Minibinder substitutions against a bacterial M15C peptidase domain protein

The target was a bacterial protein containing a peptidase M15C domain, and the sequence used may cover just one domain of it.

Target sequence: MVTYPTRDTSLLDPELKRLCEAFLSECKLAGLDIRVTQTHRSAEYQNSLFAQGRTQAQLDAKGIRAKARPDLPQVTKATAGNSPHEWTKNGQPWARAFDIVVINPDGKANWDAATKPWKTAGAIGVKLGLDWGGAWTGFQDPPHFQLPNWRTRP

The site consisted mostly of loops, with some strand and helix residues, and mixed nonpolar side chains with charged ones. The binder was a helical miniprotein of 82 residues.

Starting sequence: MTLQKLHSIARELRKMLATSGDDTDFVQKISGEVKDAKESLRDILKESGKNFNKEDKDIYKGIKKALKEMEKKIEEFFKKHS

Here is the predicted structure of the unmutated complex.
Amino acid sequence: MVTYPTRDTSLLDPELKRLCEAFLSECKLAGLDIRVTQTHRSAEYQNSLFAQGRTQAQLDAKGIRAKARPDLPQVTKATAGNSPHEWTKNGQPWARAFDIVVINPDGKANWDAATKPWKTAGAIGVKLGLDWGGAWTGFQDPPHFQLPNWRTRP
Amino acid sequence: MTLQKLHSIARELRKMLATSGDDTDFVQKISGEVKDAKESLRDILKESGKNFNKEDKDIYKGIKKALKEMEKKIEEFFKKHS
Repeated sequence: MVTYPTRDTSLLDPELKRLCEAFLSECKLAGLDIRVTQTHRSAEYQNSLFAQGRTQAQLDAKGIRAKARPDLPQVTKATAGNSPHEWTKNGQPWARAFDIVVINPDGKANWDAATKPWKTAGAIGVKLGLDWGGAWTGFQDPPHFQLPNWRTRP
Repeated sequence: MTLQKLHSIARELRKMLATSGDDTDFVQKISGEVKDAKESLRDILKESGKNFNKEDKDIYKGIKKALKEMEKKIEEFFKKHS
């Protein structure tokens, strides 16, 4: 199955969809211009991201059937099965995470996660009970929000 | 602007372009960001290029290639939707 990632919020886990809607609403009230950029990713797409910045030998050692792109920068440490973006329900695309971008008042994307708009968005997400990638102590991922305990939820 | 920050920007732009679908306005916004990133990369090379170590050179080449691929995809998108 060849699937591209999507921004479709109807694919979010129902609990996450409600939280995402509350998140976007609170961000708007705080004066932020927030856009959702990804929800569902297929397992195949997730492995294609993992293949970037790695050799075919590295992928083969992990049993990953993606074509290596050692010529591109690394973009993720997660393989298929290890991302809440690649969830499924009854064999259909699903997601327990969404990514965002912050748009400044001049219409340009804000690329500095240390700025107040990003920190405000992150704080709103955390207040609502989302697990925010910008607050992680290890590999940080500021655009990323997910359900806590996403692997074990029913 | 540093190479590491520009690497992160390029990574996010590629993710955004992958989900743009047929959204012409979104692709146009991405196009502007790609142009800005190319200019930043050129400025970093001009200002710091002679001081690049091997890791810097590898990161630089990866960013340049990623931006070039995005430009090609954006160009193909607008040819299809013109």

All structures and binding effects here were computed, and only experiments could confirm them. The starting design could not be placed on the target with confidence. Each candidate was made from, and compared with, the best design so far, called the parent sequence.

The first candidate, Arg11Met in binder helix 1, reduced predicted binding. Neither version had a reliable placement on the target, so contacts could not explain the difference.

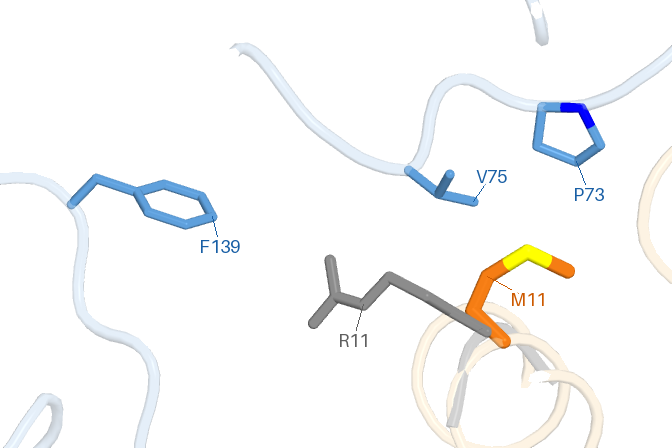
Arg11Met near target Pro73, Val75 and Phe139, with the old side chain gray, the new one orange and target residues blue. Throughout, dashed lines are the polar contacts of just the one model drawn; only those that persist from model to model count as bonds in the text.

Thr19Ala, also in helix 1, greatly improved predicted binding. The binder now took a definite position, with Ala19 nestled against target Pro5, Thr6 and Gln38. A methyl group probably fitted where the branched, polar threonine could not. This candidate became the parent sequence.

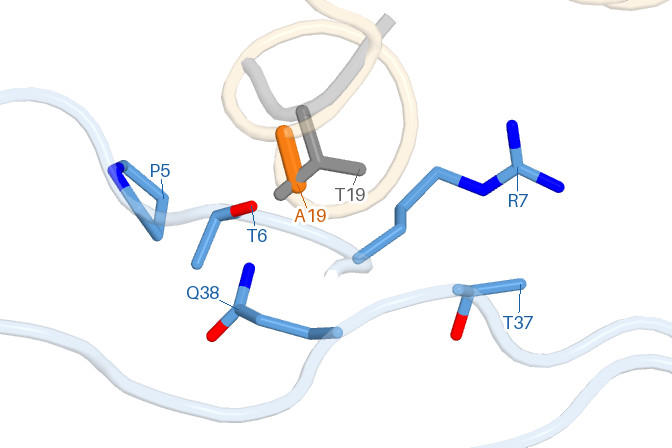
Thr19Ala with target Pro5, Thr6, Arg7, Thr37 and Gln38.

With Met16Gln in helix 1, computed binding went down sharply. Met16 had rested on Thr37 in a target strand, whereas the glutamine variant gave no dependable complex. An amide may have been too polar for this packing site.

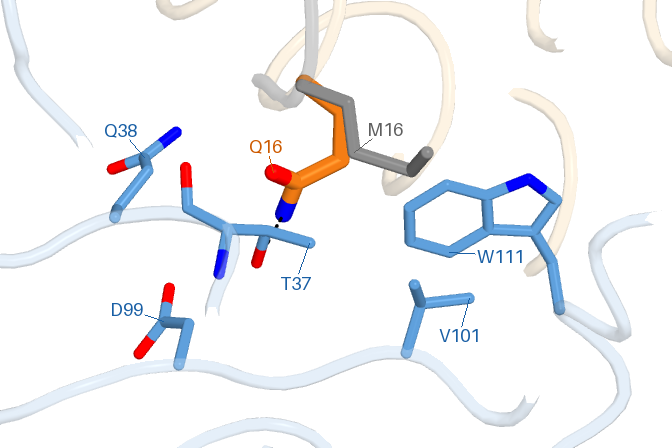
Met16Gln with target Thr37, Gln38, Asp99, Val101 and Trp111.

Met16Leu greatly reduced predicted binding too, leaving the binder's position uncertain. Because leucine is nonpolar, polarity alone could not account for both results. The fit against target Thr37 seemed to need methionine's flexible, unbranched shape as well as its hydrophobicity.

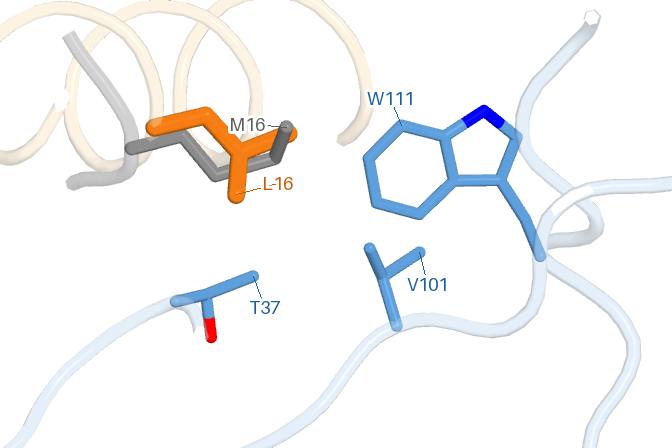
Met16Leu beside target Thr37, Val101 and Trp111.

Leu13Gly in helix 1 caused a large drop in computed binding. Leu13 had lain against target Trp111, and without it no convincing placement emerged. Glycine removes the side chain and also tends to destabilize helices, so either effect could have contributed.

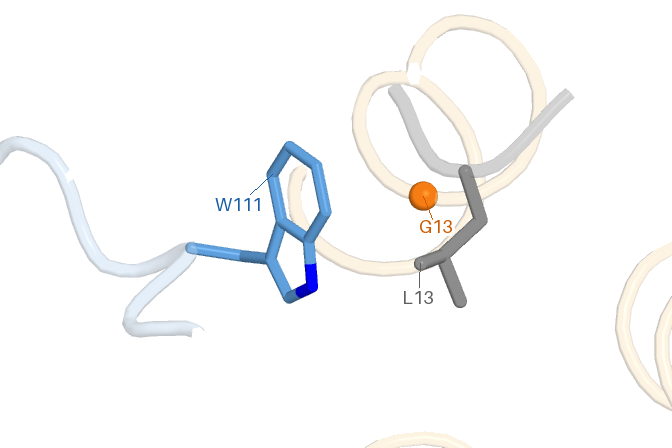
Leu13Gly next to target Trp111.

Predicted binding was much reduced by Ala19Gln. The alanine's contacts with target Pro5, Thr6 and Gln38 gave way to an uncertain complex. Threonine and glutamine had now both fared far worse than alanine, which suggested little room here for a larger, polar group.

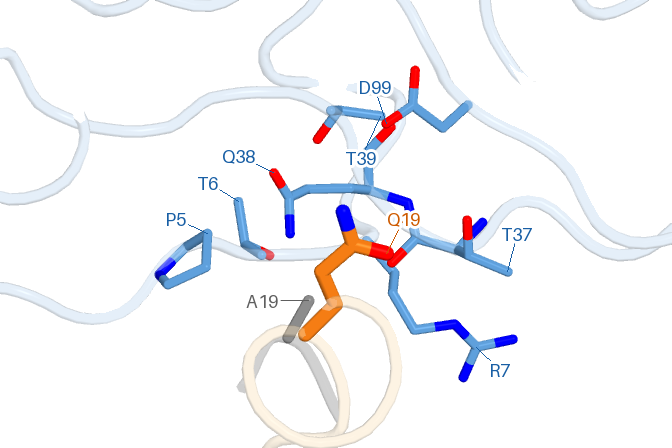
Ala19Gln, overlaid on the parent's pose, among target residues including Pro5, Thr6 and Gln38.

Ile9Arg in helix 1 sent computed binding down steeply. Arginine still touched target Trp111, as isoleucine had. However, binder Lys5 lost its packing and hydrogen bond with that residue, and binder Glu33 lost its salt bridge to target Lys108. The long, charged side chain apparently disturbed its neighbors.

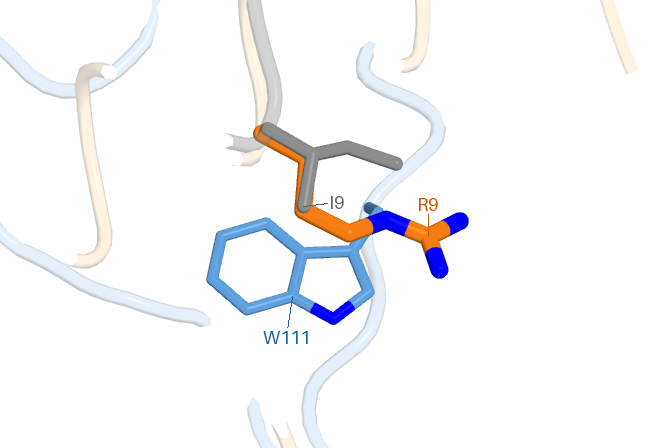
Ile9Arg beside target Trp111.

In helix 2, Phe26Thr strongly reduced predicted binding. The phenyl ring had leaned on target Arg7, and the threonine variant could not be placed reliably. An aromatic face pairs well with arginine, and threonine was probably too small to replace that surface.

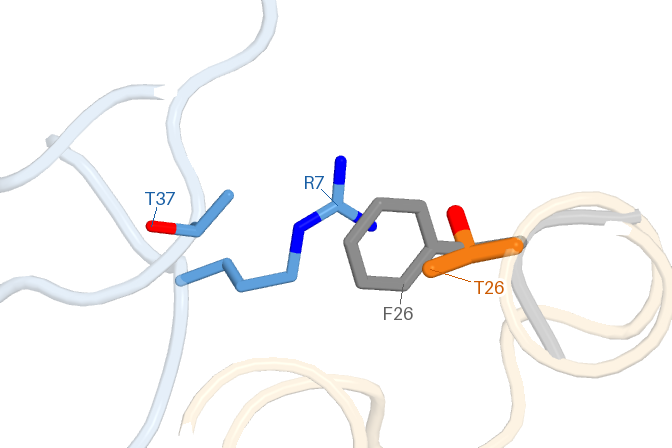
Phe26Thr, overlaid on the parent's pose, with target Arg7 and Thr37.

Computed binding fell a long way with Ala18Trp in helix 1. Ala18 had sat against target Pro5 and Tyr45, while the variant had no well-defined binding position. The indole was probably too bulky for that space.

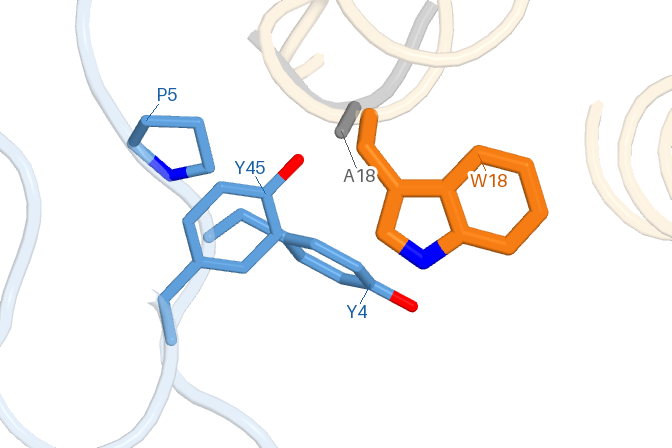
Ala18Trp with target Tyr4, Pro5 and Tyr45.

Glu12Leu in helix 1 greatly reduced predicted binding. Glu12 had contacted target Trp111 while lying near the similarly charged Asp141. Removing that charge might have seemed helpful, yet the whole complex became uncertain. The contacts did not explain the preference for glutamate.

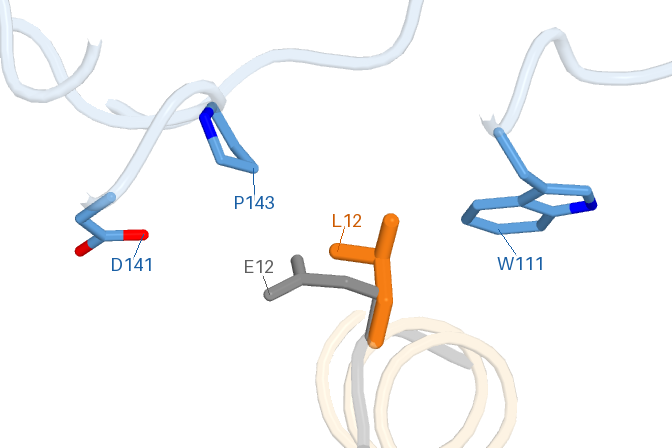
Glu12Leu, overlaid on the parent's pose, with target Trp111, Asp141 and Pro143.

For Glu33Asp in helix 2, computed binding went far down. Glu33 had formed a salt bridge with target Lys108, hydrogen bonded to Trp111 and the Ala109 backbone, and packed against both of those residues. Aspartate kept only the hydrogen bond to Trp111, presumably because it was one methylene too short for the rest. Binder Lys5 also lost its hold on Trp111, and new contacts from binder His7, Glu12 and Met16 did not compensate.

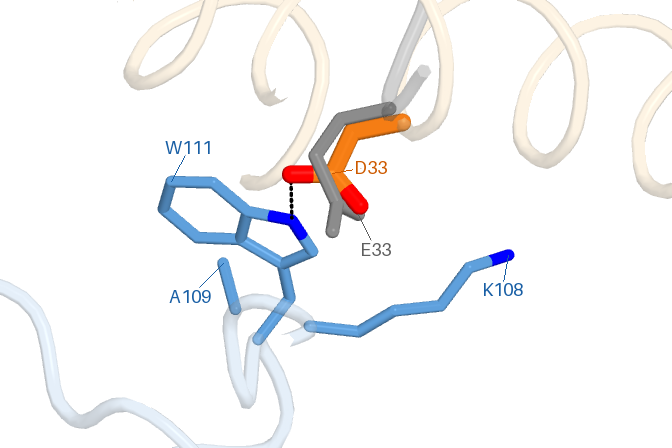
Glu33Asp with target Lys108, Ala109 and Trp111.

Lys5Arg in helix 1 reduced predicted binding. Lysine had lain along target Trp111 and hydrogen bonded to its backbone. Arginine instead contacted target Asp112 and formed a salt bridge with it, while binder Glu12 gained packing against target Pro143. The original Trp111 contacts appeared to be worth more than these replacements.

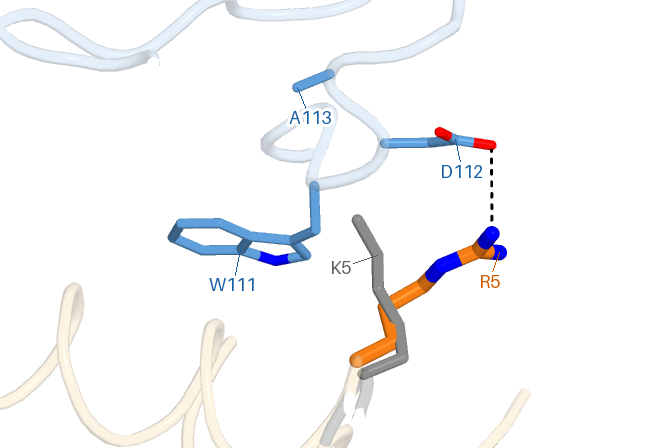
Lys5Arg near target Trp111, Asp112 and Ala113.

In helix 3, Gly62Ala lowered computed binding. Glycine had only grazed target Asp71 and Pro73, and alanine just brushed Pro73. Such marginal contacts offered no clear explanation.

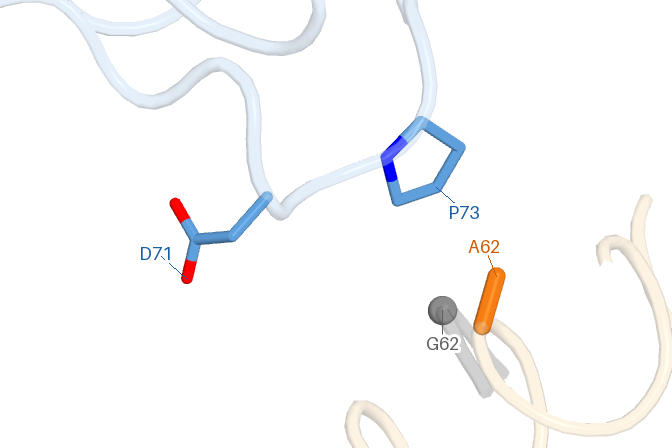
Gly62Ala beside target Asp71 and Pro73.

Arg11Met, now made in the parent sequence carrying Ala19, improved predicted binding. Arginine had contacted target Val75, whereas methionine spread across Leu72, Pro73 and Val75, a nonpolar loop patch suited to an uncharged chain. Binder Lys15 also gained contact with target Leu49. The same substitution had been unfavorable in the starting design, so its benefit probably depended on the binder already being seated. It was carried forward.

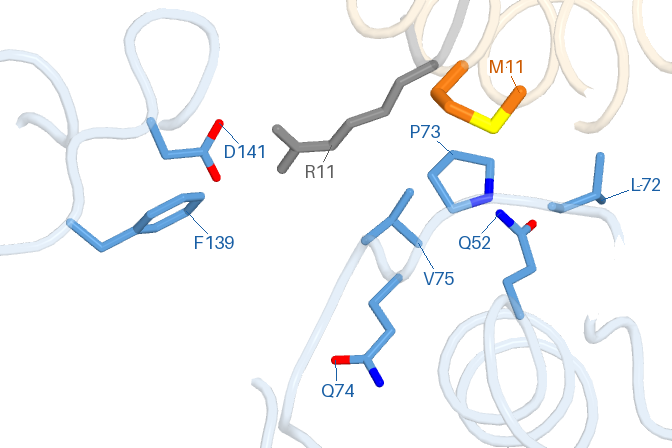
Arg11Met among target residues including Leu72, Pro73 and Val75.

With Lys15Met in helix 1, computed binding went down. Lys15 had made a backbone hydrogen bond with target Gln38 and touched Leu49, although it lay near the positive Arg41. Methionine packed against target Tyr45 and Leu49 but lacked the hydrogen bond. Binder Met11 also lost contact with target Pro73, and binder Ala18 with Tyr45. These losses seemed to outweigh the relief of charge repulsion here and between binder Arg14 and target Arg69.

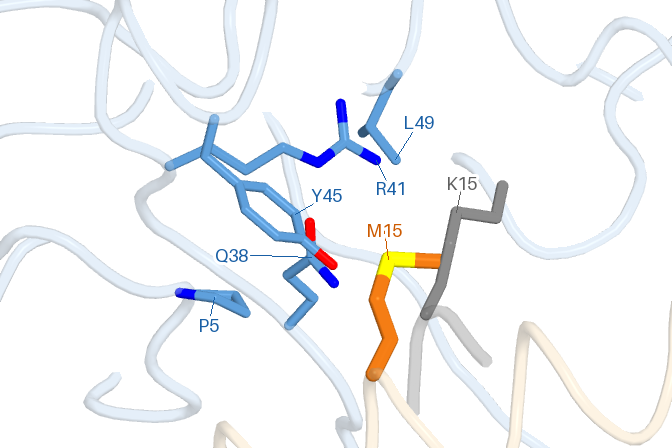
Lys15Met with target Pro5, Gln38, Arg41, Tyr45 and Leu49.

Computed binding went up with Lys29Leu in helix 2. Lysine had hydrogen bonded to the backbone of target Gly107, but close to the positive Arg35. Leucine gave up that bond and settled against target Ile103. Nonpolar packing and the removal of repulsion plausibly both helped, and this candidate became the parent sequence.

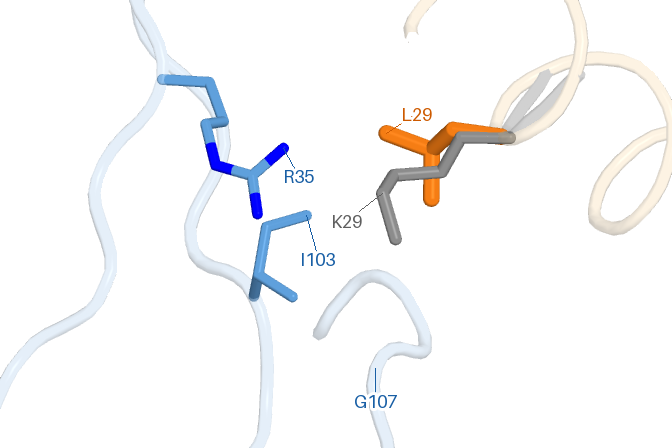
Lys29Leu near target Arg35, Ile103 and Gly107.

His7Val in helix 1 left predicted binding essentially unchanged. Both side chains rested on target Pro73, suggesting that this contact did not require the imidazole ring. His7 was retained.

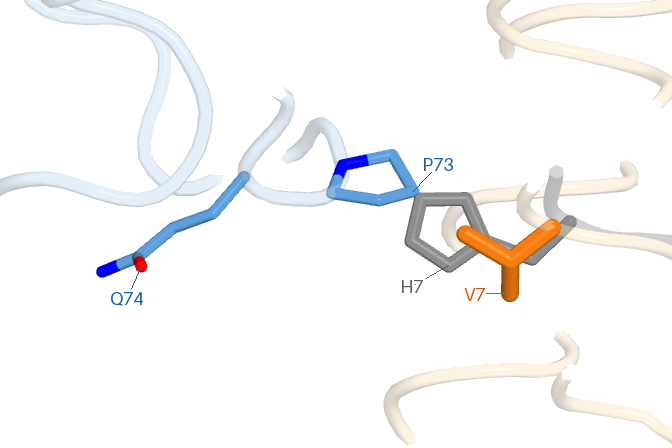
His7Val beside target Pro73 and Gln74.

After Asp36Gln in helix 2, computed binding stayed about the same. The aspartate's salt bridge to target Lys108 became a glancing contact, and binder Glu33 lost its bridge to that lysine too, while binder Ala18 gained packing against target Pro5. Either the bridges contributed little or the new packing offset their loss. The substitution was not kept.

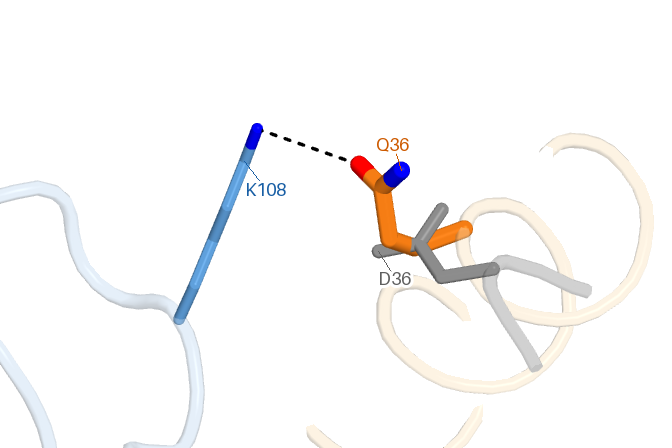
Asp36Gln next to target Lys108.

The best design of the series combined Thr19Ala, Arg11Met and Lys29Leu. Its predicted binding was greatly improved over the start, and its interface was modelled with confidence.

Final sequence: MTLQKLHSIAMELRKMLAASGDDTDFVQLISGEVKDAKESLRDILKESGKNFNKEDKDIYKGIKKALKEMEKKIEEFFKKHS

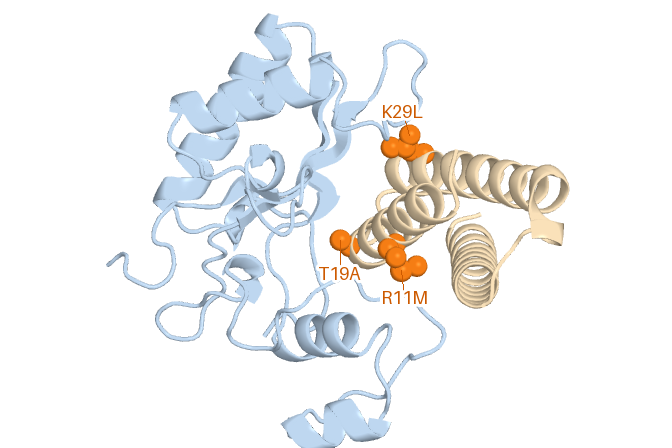
The whole final complex, with the target pale blue, the binder pale orange and side chains that differ from the start as orange spheres.

Overall, the predictions favored an interface carried mainly by binder helices 1 and 2. They preferred small alanines at binder positions 18 and 19, facing target Pro5, Thr6, Gln38 and Tyr45. Nonpolar side chains were favored at four other binder positions: Met11 on target Pro73 and Val75, Met16 on Thr37, aromatic Phe26 on Arg7 and Thr37, and Leu29 on Ile103. Target Trp111 was surrounded by binder Lys5, Ile9, Glu12, Leu13 and Glu33, and every substitution tried in that group reduced predicted binding. Binder Lys15 was preferred to methionine, while positions 7 and 36 each tolerated the one alternative tried. Salt bridges from binder Asp23, Lys65 and Glu69 to target Arg7, Asp71 and Arg69, respectively, were present but untested.

The predictions argued against bulk at binder positions 18 and 19, against much smaller residues at 13 and 26, and against arginine at 9. They also disfavored seemingly conservative swaps at 5, 16 and 33, where reach and shape appeared to matter. Removing a charge near a like charge was favored at position 29 but not at 12 or 15, so apparent repulsion alone was a poor guide to what to change.